User: What surface does this nanobody cover on its target, an arrestin-like N-terminal domain-containing protein from Rosistilla?

Target: MISIQLDREEGVYAPGDLLECNWRIGRIGLDEIQSVEASVLWYTEGKGDEDFSVHHFVRVSGEQLRKLGDSYQHSLVTALPMSPLTYDGQLLRIRWCVRLRIFLPNENDTVWQQPFFLGYADSDA

Starting nanobody: QVQLVESGGGLVQAGGSLRLSCAASGSISNIYSMGWYRQAPGKQRELVAAISSRGLILYADSVKGRFTLSRDNAKNTVYLQMNSLKPEDTAVYYCNVRSKSNYWGQGTQVTVSS

Backbone model:
């Protein structure tokens, strides 16, 4: 079982906020994992080529995963940037997420994502 | 509602030290983070140091090794010990408590003379 848990249930952040997330990988498949990258990143959707940029990144080796075991809660914390904000335009969309990329043998990998919103909300007044 | 009470700012020579404190009054549920931000004239407000809900402390790169954030859990108080101060640390320092709502202090001026 793979889980990503944000520190905010609604997943809504303002620029400059701290984002903390916990992530965990269950027992199945630990022996085969070469490494895991946990990233806070944004990407574009819409017309044209997808762009993306990694804001913050941690890497855990397969050896470290096995040493810590399947009950260990991994974490990352970062201060979110002032831009770009989440954007839902007709031709271009900007999305933020925490992404786990799990590297497996033979150049295989699998990806798990937890989306979140970066922007201003009424409660930020 | 929460009130934030800041103290400890002032004028200091380069190389000196200051200690900021911020006490949160009242009860705040589901605190995501507590800490300090700063804003120099003409610049955007930036994180200086904050403690996350799980107790992890994040420092701006420009202050690592010089500033120390601490928290008194019993008093809902955070402290920022600022050592080896530089003129570029001159700014208004704001206490912040982030929950569902975003609470800010009024700010305290820190001025570091060369």
């Amino acid at each position: 079982m793979i889980s990503i848990q944000l520190d905010r249930e609604e997943g809504v952040y303002a620029p400059g906020d701290l984002l903390e997330c916990n992530w965990r990988i269950g027992r199945i498949g630990l022996d085969e994992i070469q490494s895991v990258e946990a990233s806070v990143l944004w990407y574009t959707e819409g017309k044209g080529d997808e762009d993306f940029s990694v804001h913050h990144f941690v890497r855990v080796s397969g050896e470290q995963l096995r040493k810590l075991g399947d009950s260990y809660q991994h974490s990352l914390v970062t201060a979110l940037p002032m831009s770009p904000l989440t954007y839902d335009g007709q031709l271009l969309r900007i999305r933020w997420c925490v992404r786990l990329r799990i590297f497996l043998p033979n150049e295989n990998d699998t990806v798990w994502q937890q989306p979140f919103f970066l922007g201003y909300a009424d409660s930020d007044a | 509602q929460v009130q934030l009470v800041e103290s400890g700012g002032g004028l200091v020579q380069a190389g000196g030290s200051l200690r900021l404190s911020c006490a949160a009054s009242g009860s705040i549920s589901n605190i995501y983070s507590m800490g300090w931000y700063r804003q120099a004239p003409g610049k955007q407000r930036e994180l200086v140091a904050a403690i996350s809900s799980r107790g992890l402390i994040l420092y701006a790169d420009s202050v690592k090794g010089r500033f120390t954030l601490s928290r008194d859990n019993a008093k809902n108080t955070v402290y920022l010990q600022m050592n080896s101060l530089k003129p570029e640390d001159t700014a208004v320092y704001y206490c912040n408590v982030r929950s569902k709502s975003n609470y800010w202090g009024q700010g305290t001026q820190v001025t570091v003379s060369s």

Advisor: It covers strands carrying the target's hydrophobic Leu18 and Val77 and acidic Asp17 and Glu20, plus nearby loop residues such as Arg8. Numbering is sequential along each chain, with no antibody scheme. All structures and binding outcomes here are computed, not measured. Each trial alters the template, meaning the best design so far.

User: What does glycine in place of Ser52 do? That CDR2 serine hydrogen-bonds to target Glu20.

Advisor: Predicted affinity rises sharply, and this becomes the template. Gly52 only grazes the target, but the backbone of binder Ser53 now bonds to Glu20, and binder Arg54 reaches target Leu6 and Asp7. Framework contacts from Tyr37 and Leu47 disappear, as does a salt bridge to target Asp124. Removing the side chain probably lets CDR2 settle closer to the strand.

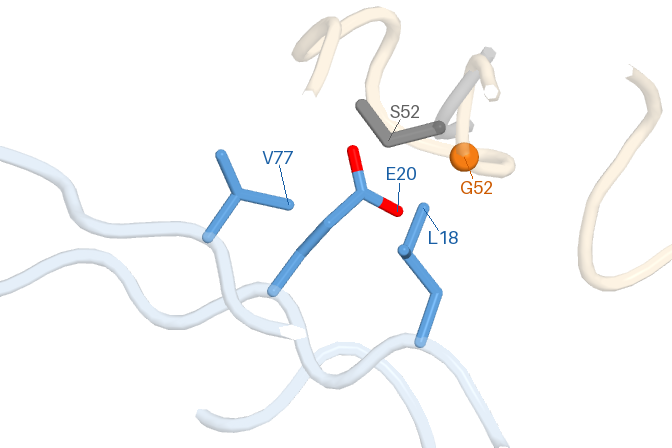
Glycine in place of Ser52 near target Leu18, Glu20 and Val77, with the old side chain gray, the new residue orange and target residues blue. Dashes in these pictures mark polar contacts in a single prediction; only those that persist from model to model count as bonds in the text.

User: What about asparagine in place of Gly52, with alanine in place of Ser53, whose backbone bonds to target Glu20?

Advisor: The pair comes out far behind in the prediction. Asn52 bonds to Glu20, but binder positions 53 and 54 lose their backbone bonds to it. A side chain at 52 may displace the loop, though neither substitution is isolated.

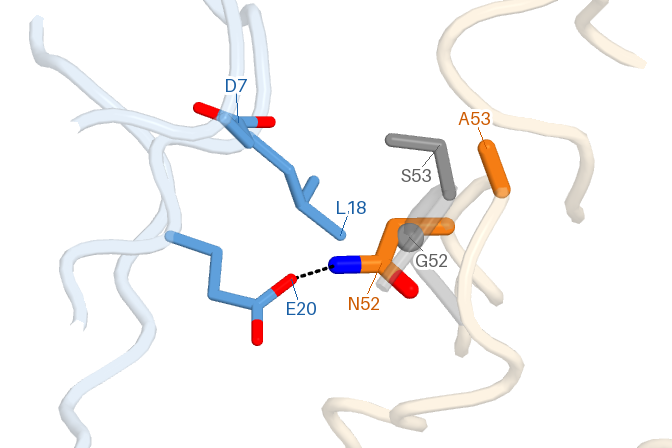
Asparagine in place of Gly52 and alanine in place of Ser53, near target Asp7, Leu18 and Glu20.

User: And arginine in place of Leu56, which rests against target Glu20, Ser75 and Val77?

Advisor: It is predicted to bind much worse. Arginine keeps those neighbors and adds a hydrogen bond to Ser75, so the contacts don't explain the loss. Perhaps its charge sits poorly beside hydrophobic Val77.

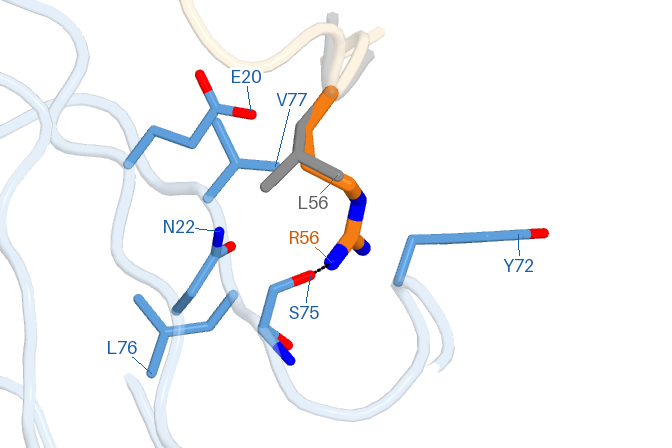
Arginine in place of Leu56, near target Glu20, Ser75 and Val77.

User: How about leucine in place of Arg54 and arginine in place of Lys100? Arg54 touches target Asp7 and Glu20 and bonds to the target's Leu6 backbone; Lys100, in CDR3, brushes target Asp124.

Advisor: This comes out ahead in the prediction, and both substitutions join the template. Leu54 loses the Leu6 bond but keeps the other contacts, while Arg100 only skims the target. Binder Tyr32 gains a hydrogen bond to target Glu10, and binder Arg98 packs against target Asp17. Position 54 apparently needs no positive charge despite its acidic neighbors, but this trial cannot divide the credit.

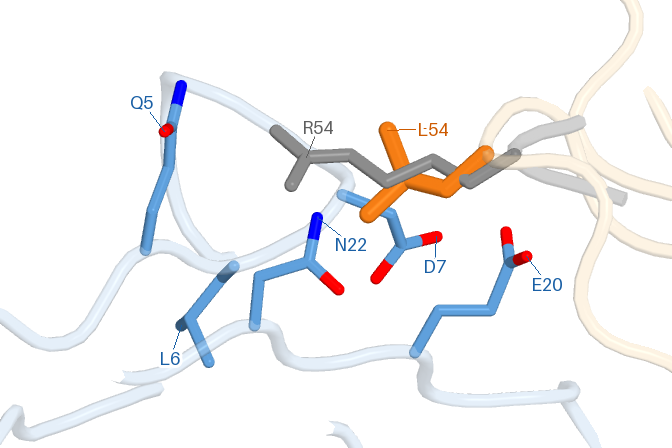
Leucine in place of Arg54, near target Leu6, Asp7 and Glu20.

User: What of threonine in place of Ile28 and arginine in place of Asn102? Neither original residue touches the target consistently.

Advisor: Predicted affinity is about the same, so the template stays. Arg102 forms a salt bridge with target Asp17 and bonds to the target's Pro15 backbone, but the contacts just gained by binder Tyr32 and Arg98 vanish. Gains and losses may cancel.

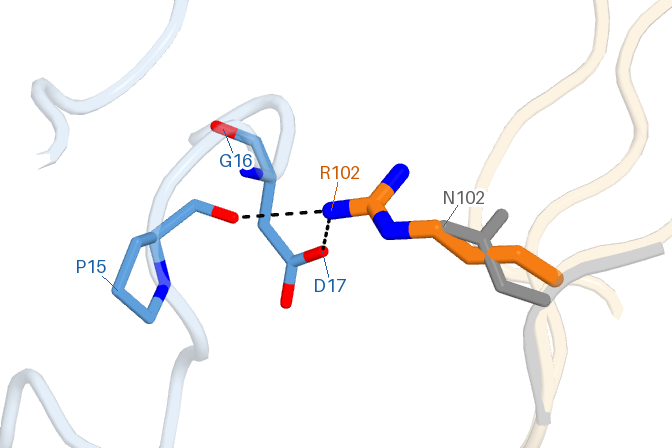
Arginine in place of Asn102, near target Pro15, Gly16 and Asp17.

User: And tryptophan in place of Tyr32, with isoleucine in place of Leu56? Tyr32, in CDR1, contacts target Arg8 and Glu10; Leu56 covers target Glu20, Ser75 and Val77.

Advisor: Together they are predicted to be harmful. Ile56 keeps leucine's contacts, and Trp32 still lies against Arg8 but loses the Glu10 bond. The missing tyrosine hydroxyl is a plausible cause, although isoleucine's shape could also matter.

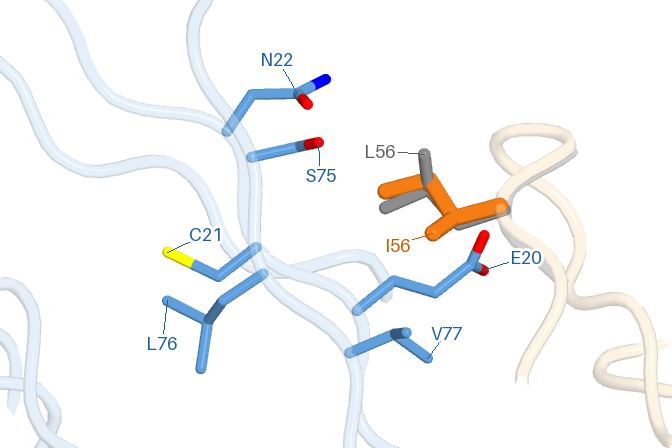
Isoleucine in place of Leu56, near target Glu20, Ser75 and Val77.

User: What happens with phenylalanine in place of Leu54 and glutamate in place of Arg98? Leu54 touches target Asp7 and Glu20; Arg98, in CDR3, salt-bridges target Asp17 but lies near the target's positive Arg8.

Advisor: Predicted affinity falls steeply. Phe54 spreads over more of the target, while Glu98 pairs with Arg8 but puts negative charge beside Asp17. That repulsion may outweigh the gains, though the ring's effect is not separated.

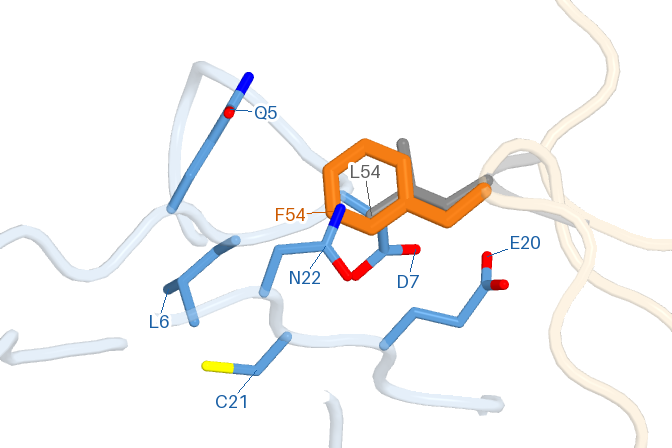
Phenylalanine in place of Leu54, near target Gln5, Asp7, Glu20 and Asn22.

User: How does glutamate fare in place of Gly52, which lightly touches target Leu18 and Glu20?

Advisor: It comes out far behind in the prediction, with no reliable binding arrangement. There are no contacts to interpret, but crowding and repulsion from Glu20 are both plausible.

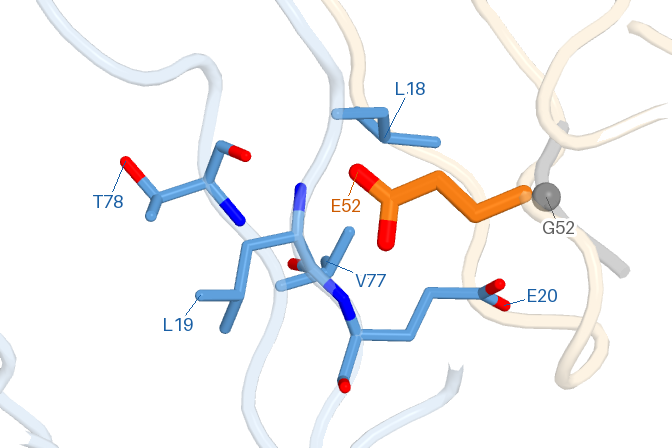
Glutamate in place of Gly52, overlaid on the template's pose near target Leu18, Glu20 and Val77.

User: What about serine back in place of Gly52, plus isoleucine in place of Leu58? That CDR2 leucine lies across target Leu18, Val77, Thr78 and Ala79.

Advisor: The variant is predicted to bind much worse, and its placement is uncertain. Serine already trailed glycine in the starting design, so it probably contributes; isoleucine's share is unknown.

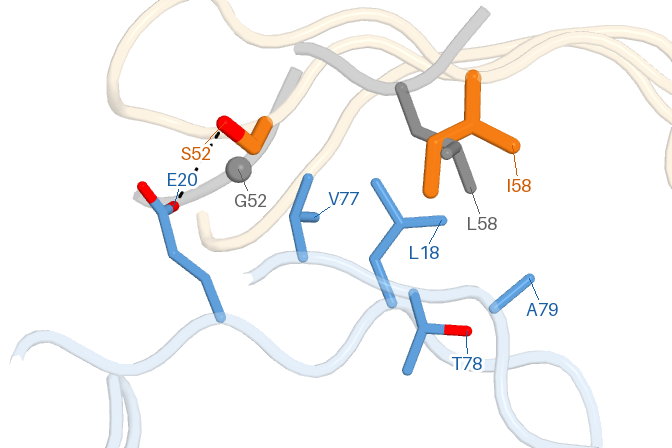
Isoleucine in place of Leu58 and serine in place of Gly52, near target Leu18, Glu20 and Val77.

User: And arginine in place of Gly55, whose backbone bonds to target Glu20, with glutamate in place of Arg98, the partner of target Asp17?

Advisor: This is predicted to be very harmful. Arg55 keeps the backbone bond, while Glu98 again pairs with target Arg8 and sits against Asp17. Two large losses sharing Glu98 cast suspicion on the charge reversal, without isolating it.

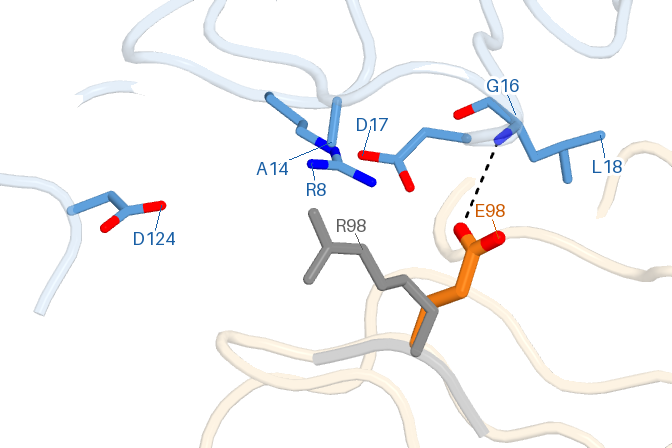
Glutamate in place of Arg98, near target Arg8 and Asp17.

User: What does serine alone do in place of Arg98, between target Arg8 and Asp17?

Advisor: Predicted affinity falls. Serine hardly reaches either residue, which suggests that the Asp17 salt bridge and packing are worth more than relief from Arg8's like charge.

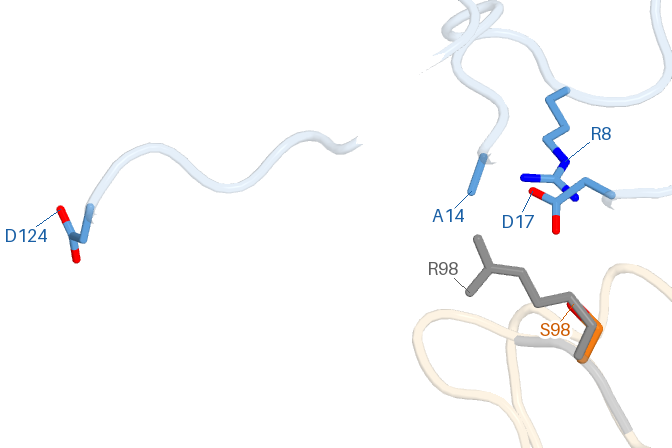
Serine in place of Arg98, near target Arg8, Asp17 and Asp124.

User: How about valine in place of Gly52, beside target Leu18 and Glu20, and leucine in place of Ser101, a CDR3 residue without lasting contacts?

Advisor: They come out far behind in the prediction, and no dependable complex emerges. Branched valine probably crowds CDR2, though Leu101 cannot be cleared.

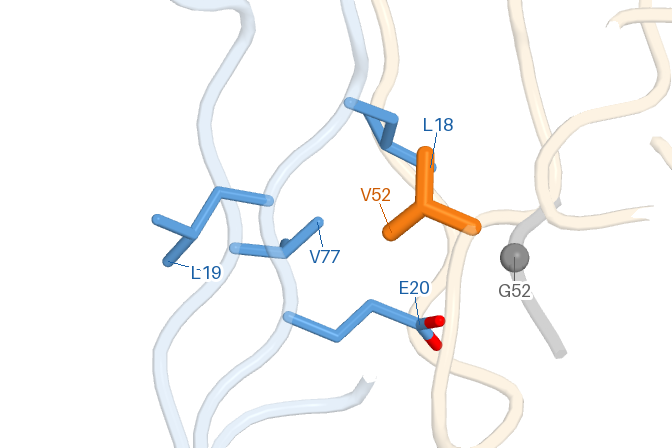
Valine in place of Gly52, overlaid on the template's pose near target Leu18 and Glu20.

User: And methionine in place of Ala50, which meets target Leu18 from the start of CDR2?

Advisor: It is predicted to be harmless but no real help, so the template keeps alanine. Methionine also touches Leu18, while binder Arg98 loses its packing against target Asp17. There seems to be room here, with little reward for filling it.

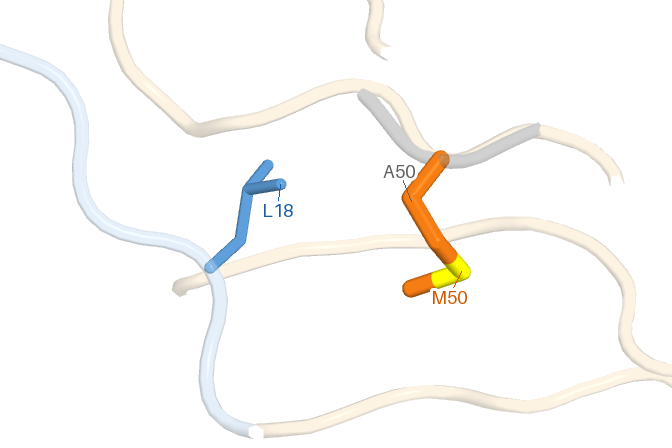
Methionine in place of Ala50, beside target Leu18.

User: What of valine in place of Ile51 and leucine in place of Gly52? Both originals graze target Leu18, and glycine also brushes target Glu20.

Advisor: Predicted affinity drops greatly, leaving no trustworthy placement. Bulk at binder position 52 is the likelier cause, given how other side chains fare there.

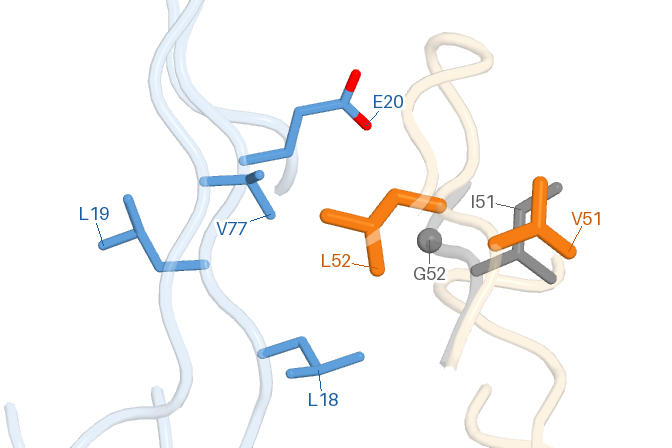
Leucine in place of Gly52 and valine in place of Ile51, near target Leu18 and Glu20.

User: Suppose valine in place of Ile51 comes instead with lysine in place of Arg100, which skims target Ser123 and Asp124?

Advisor: That comes out roughly level in the prediction, and the template stays. Val51 still grazes target Leu18, and Lys100 makes no persistent contact. Both positions seem tolerant, which points to binder Leu52 for the previous loss and Leu54 for the earlier gain.

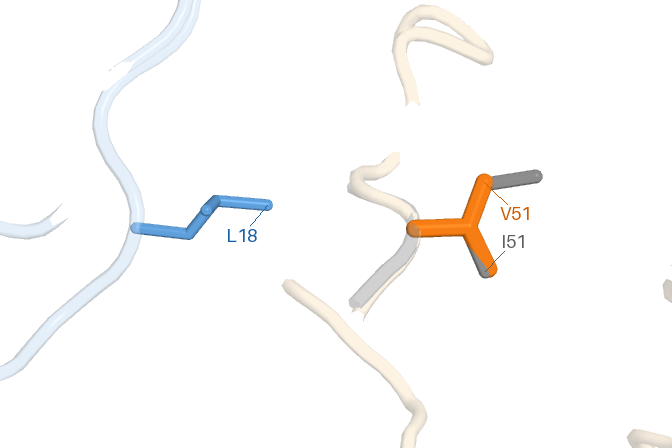
Valine in place of Ile51, beside target Leu18.

User: And valine in place of Ile51 with asparagine in place of Leu58, which spans target Leu18 and Val77 through Ala79?

Advisor: This pair is predicted to bind worse. Asn58 keeps Leu18 and Val77 but loses target Thr78 and Ala79. Since Val51 appears tolerated, the likely cause is a polar side chain covering less of a largely hydrophobic patch.

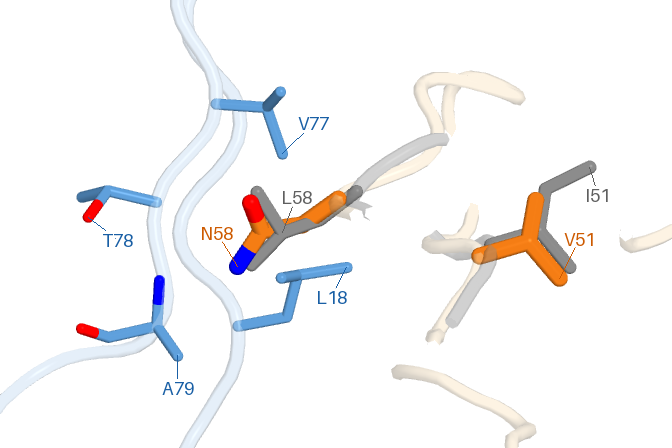
Asparagine in place of Leu58 and valine in place of Ile51, near target Leu18, Val77, Thr78 and Ala79.

User: What does histidine do in place of Arg98, the salt-bridge partner of target Asp17?

Advisor: Predicted affinity falls a long way. Shorter and mostly uncharged, histidine scarcely contacts Asp17 or target Arg8. The lost bridge probably matters, but the contacts don't explain why it costs more than serine.

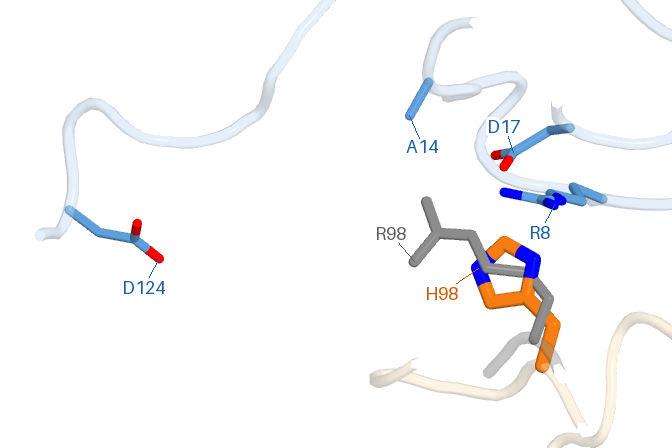
Histidine in place of Arg98, near target Arg8 and Asp17.

User: Which design is best overall?

Advisor: The one with glycine in place of Ser52, leucine in place of Arg54 and arginine in place of Lys100. It is predicted to bind far better than the start, with a confidently modelled interface.

Its sequence: QVQLVESGGGLVQAGGSLRLSCAASGSISNIYSMGWYRQAPGKQRELVAAIGSLGLILYADSVKGRFTLSRDNAKNTVYLQMNSLKPEDTAVYYCNVRSRSNYWGQGTQVTVSS

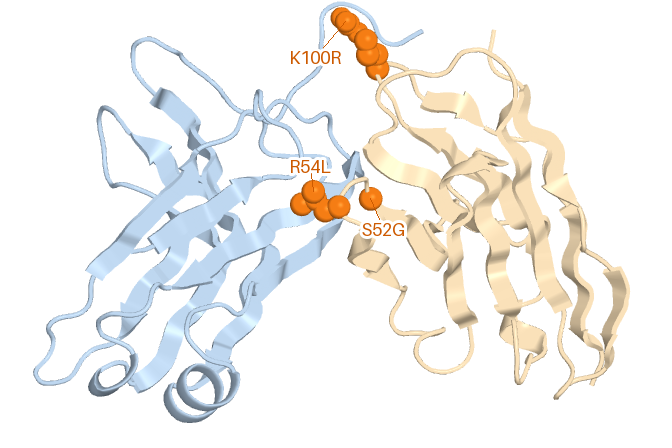
The whole complex, with the target pale blue, the binder pale orange and side chains that differ from the start as orange spheres.

User: So what does this target want from a binder?

Advisor: The predictions favor a CDR2 whose backbone, from positions 53 through 56, hydrogen-bonds to target Glu20, with glycine at 52 apparently making room. They favor leucines around it: binder Leu54 against target Asp7 and Glu20, Leu56 against target Ser75 and Val77, and Leu58 across target Leu18 and Val77 through Ala79. Binder Ser33 and Ala50 also cover Leu18. Beyond that patch, they favor arginine at 98 to pair with target Asp17, and probably tyrosine at 32 to meet target Arg8 and Glu10.

Binder positions 50, 51 and 100 appear to tolerate the alternatives tried. The predictions disfavor every tested side chain at 52, arginine at 56, replacing Arg98 and, less certainly, a polar residue at 58.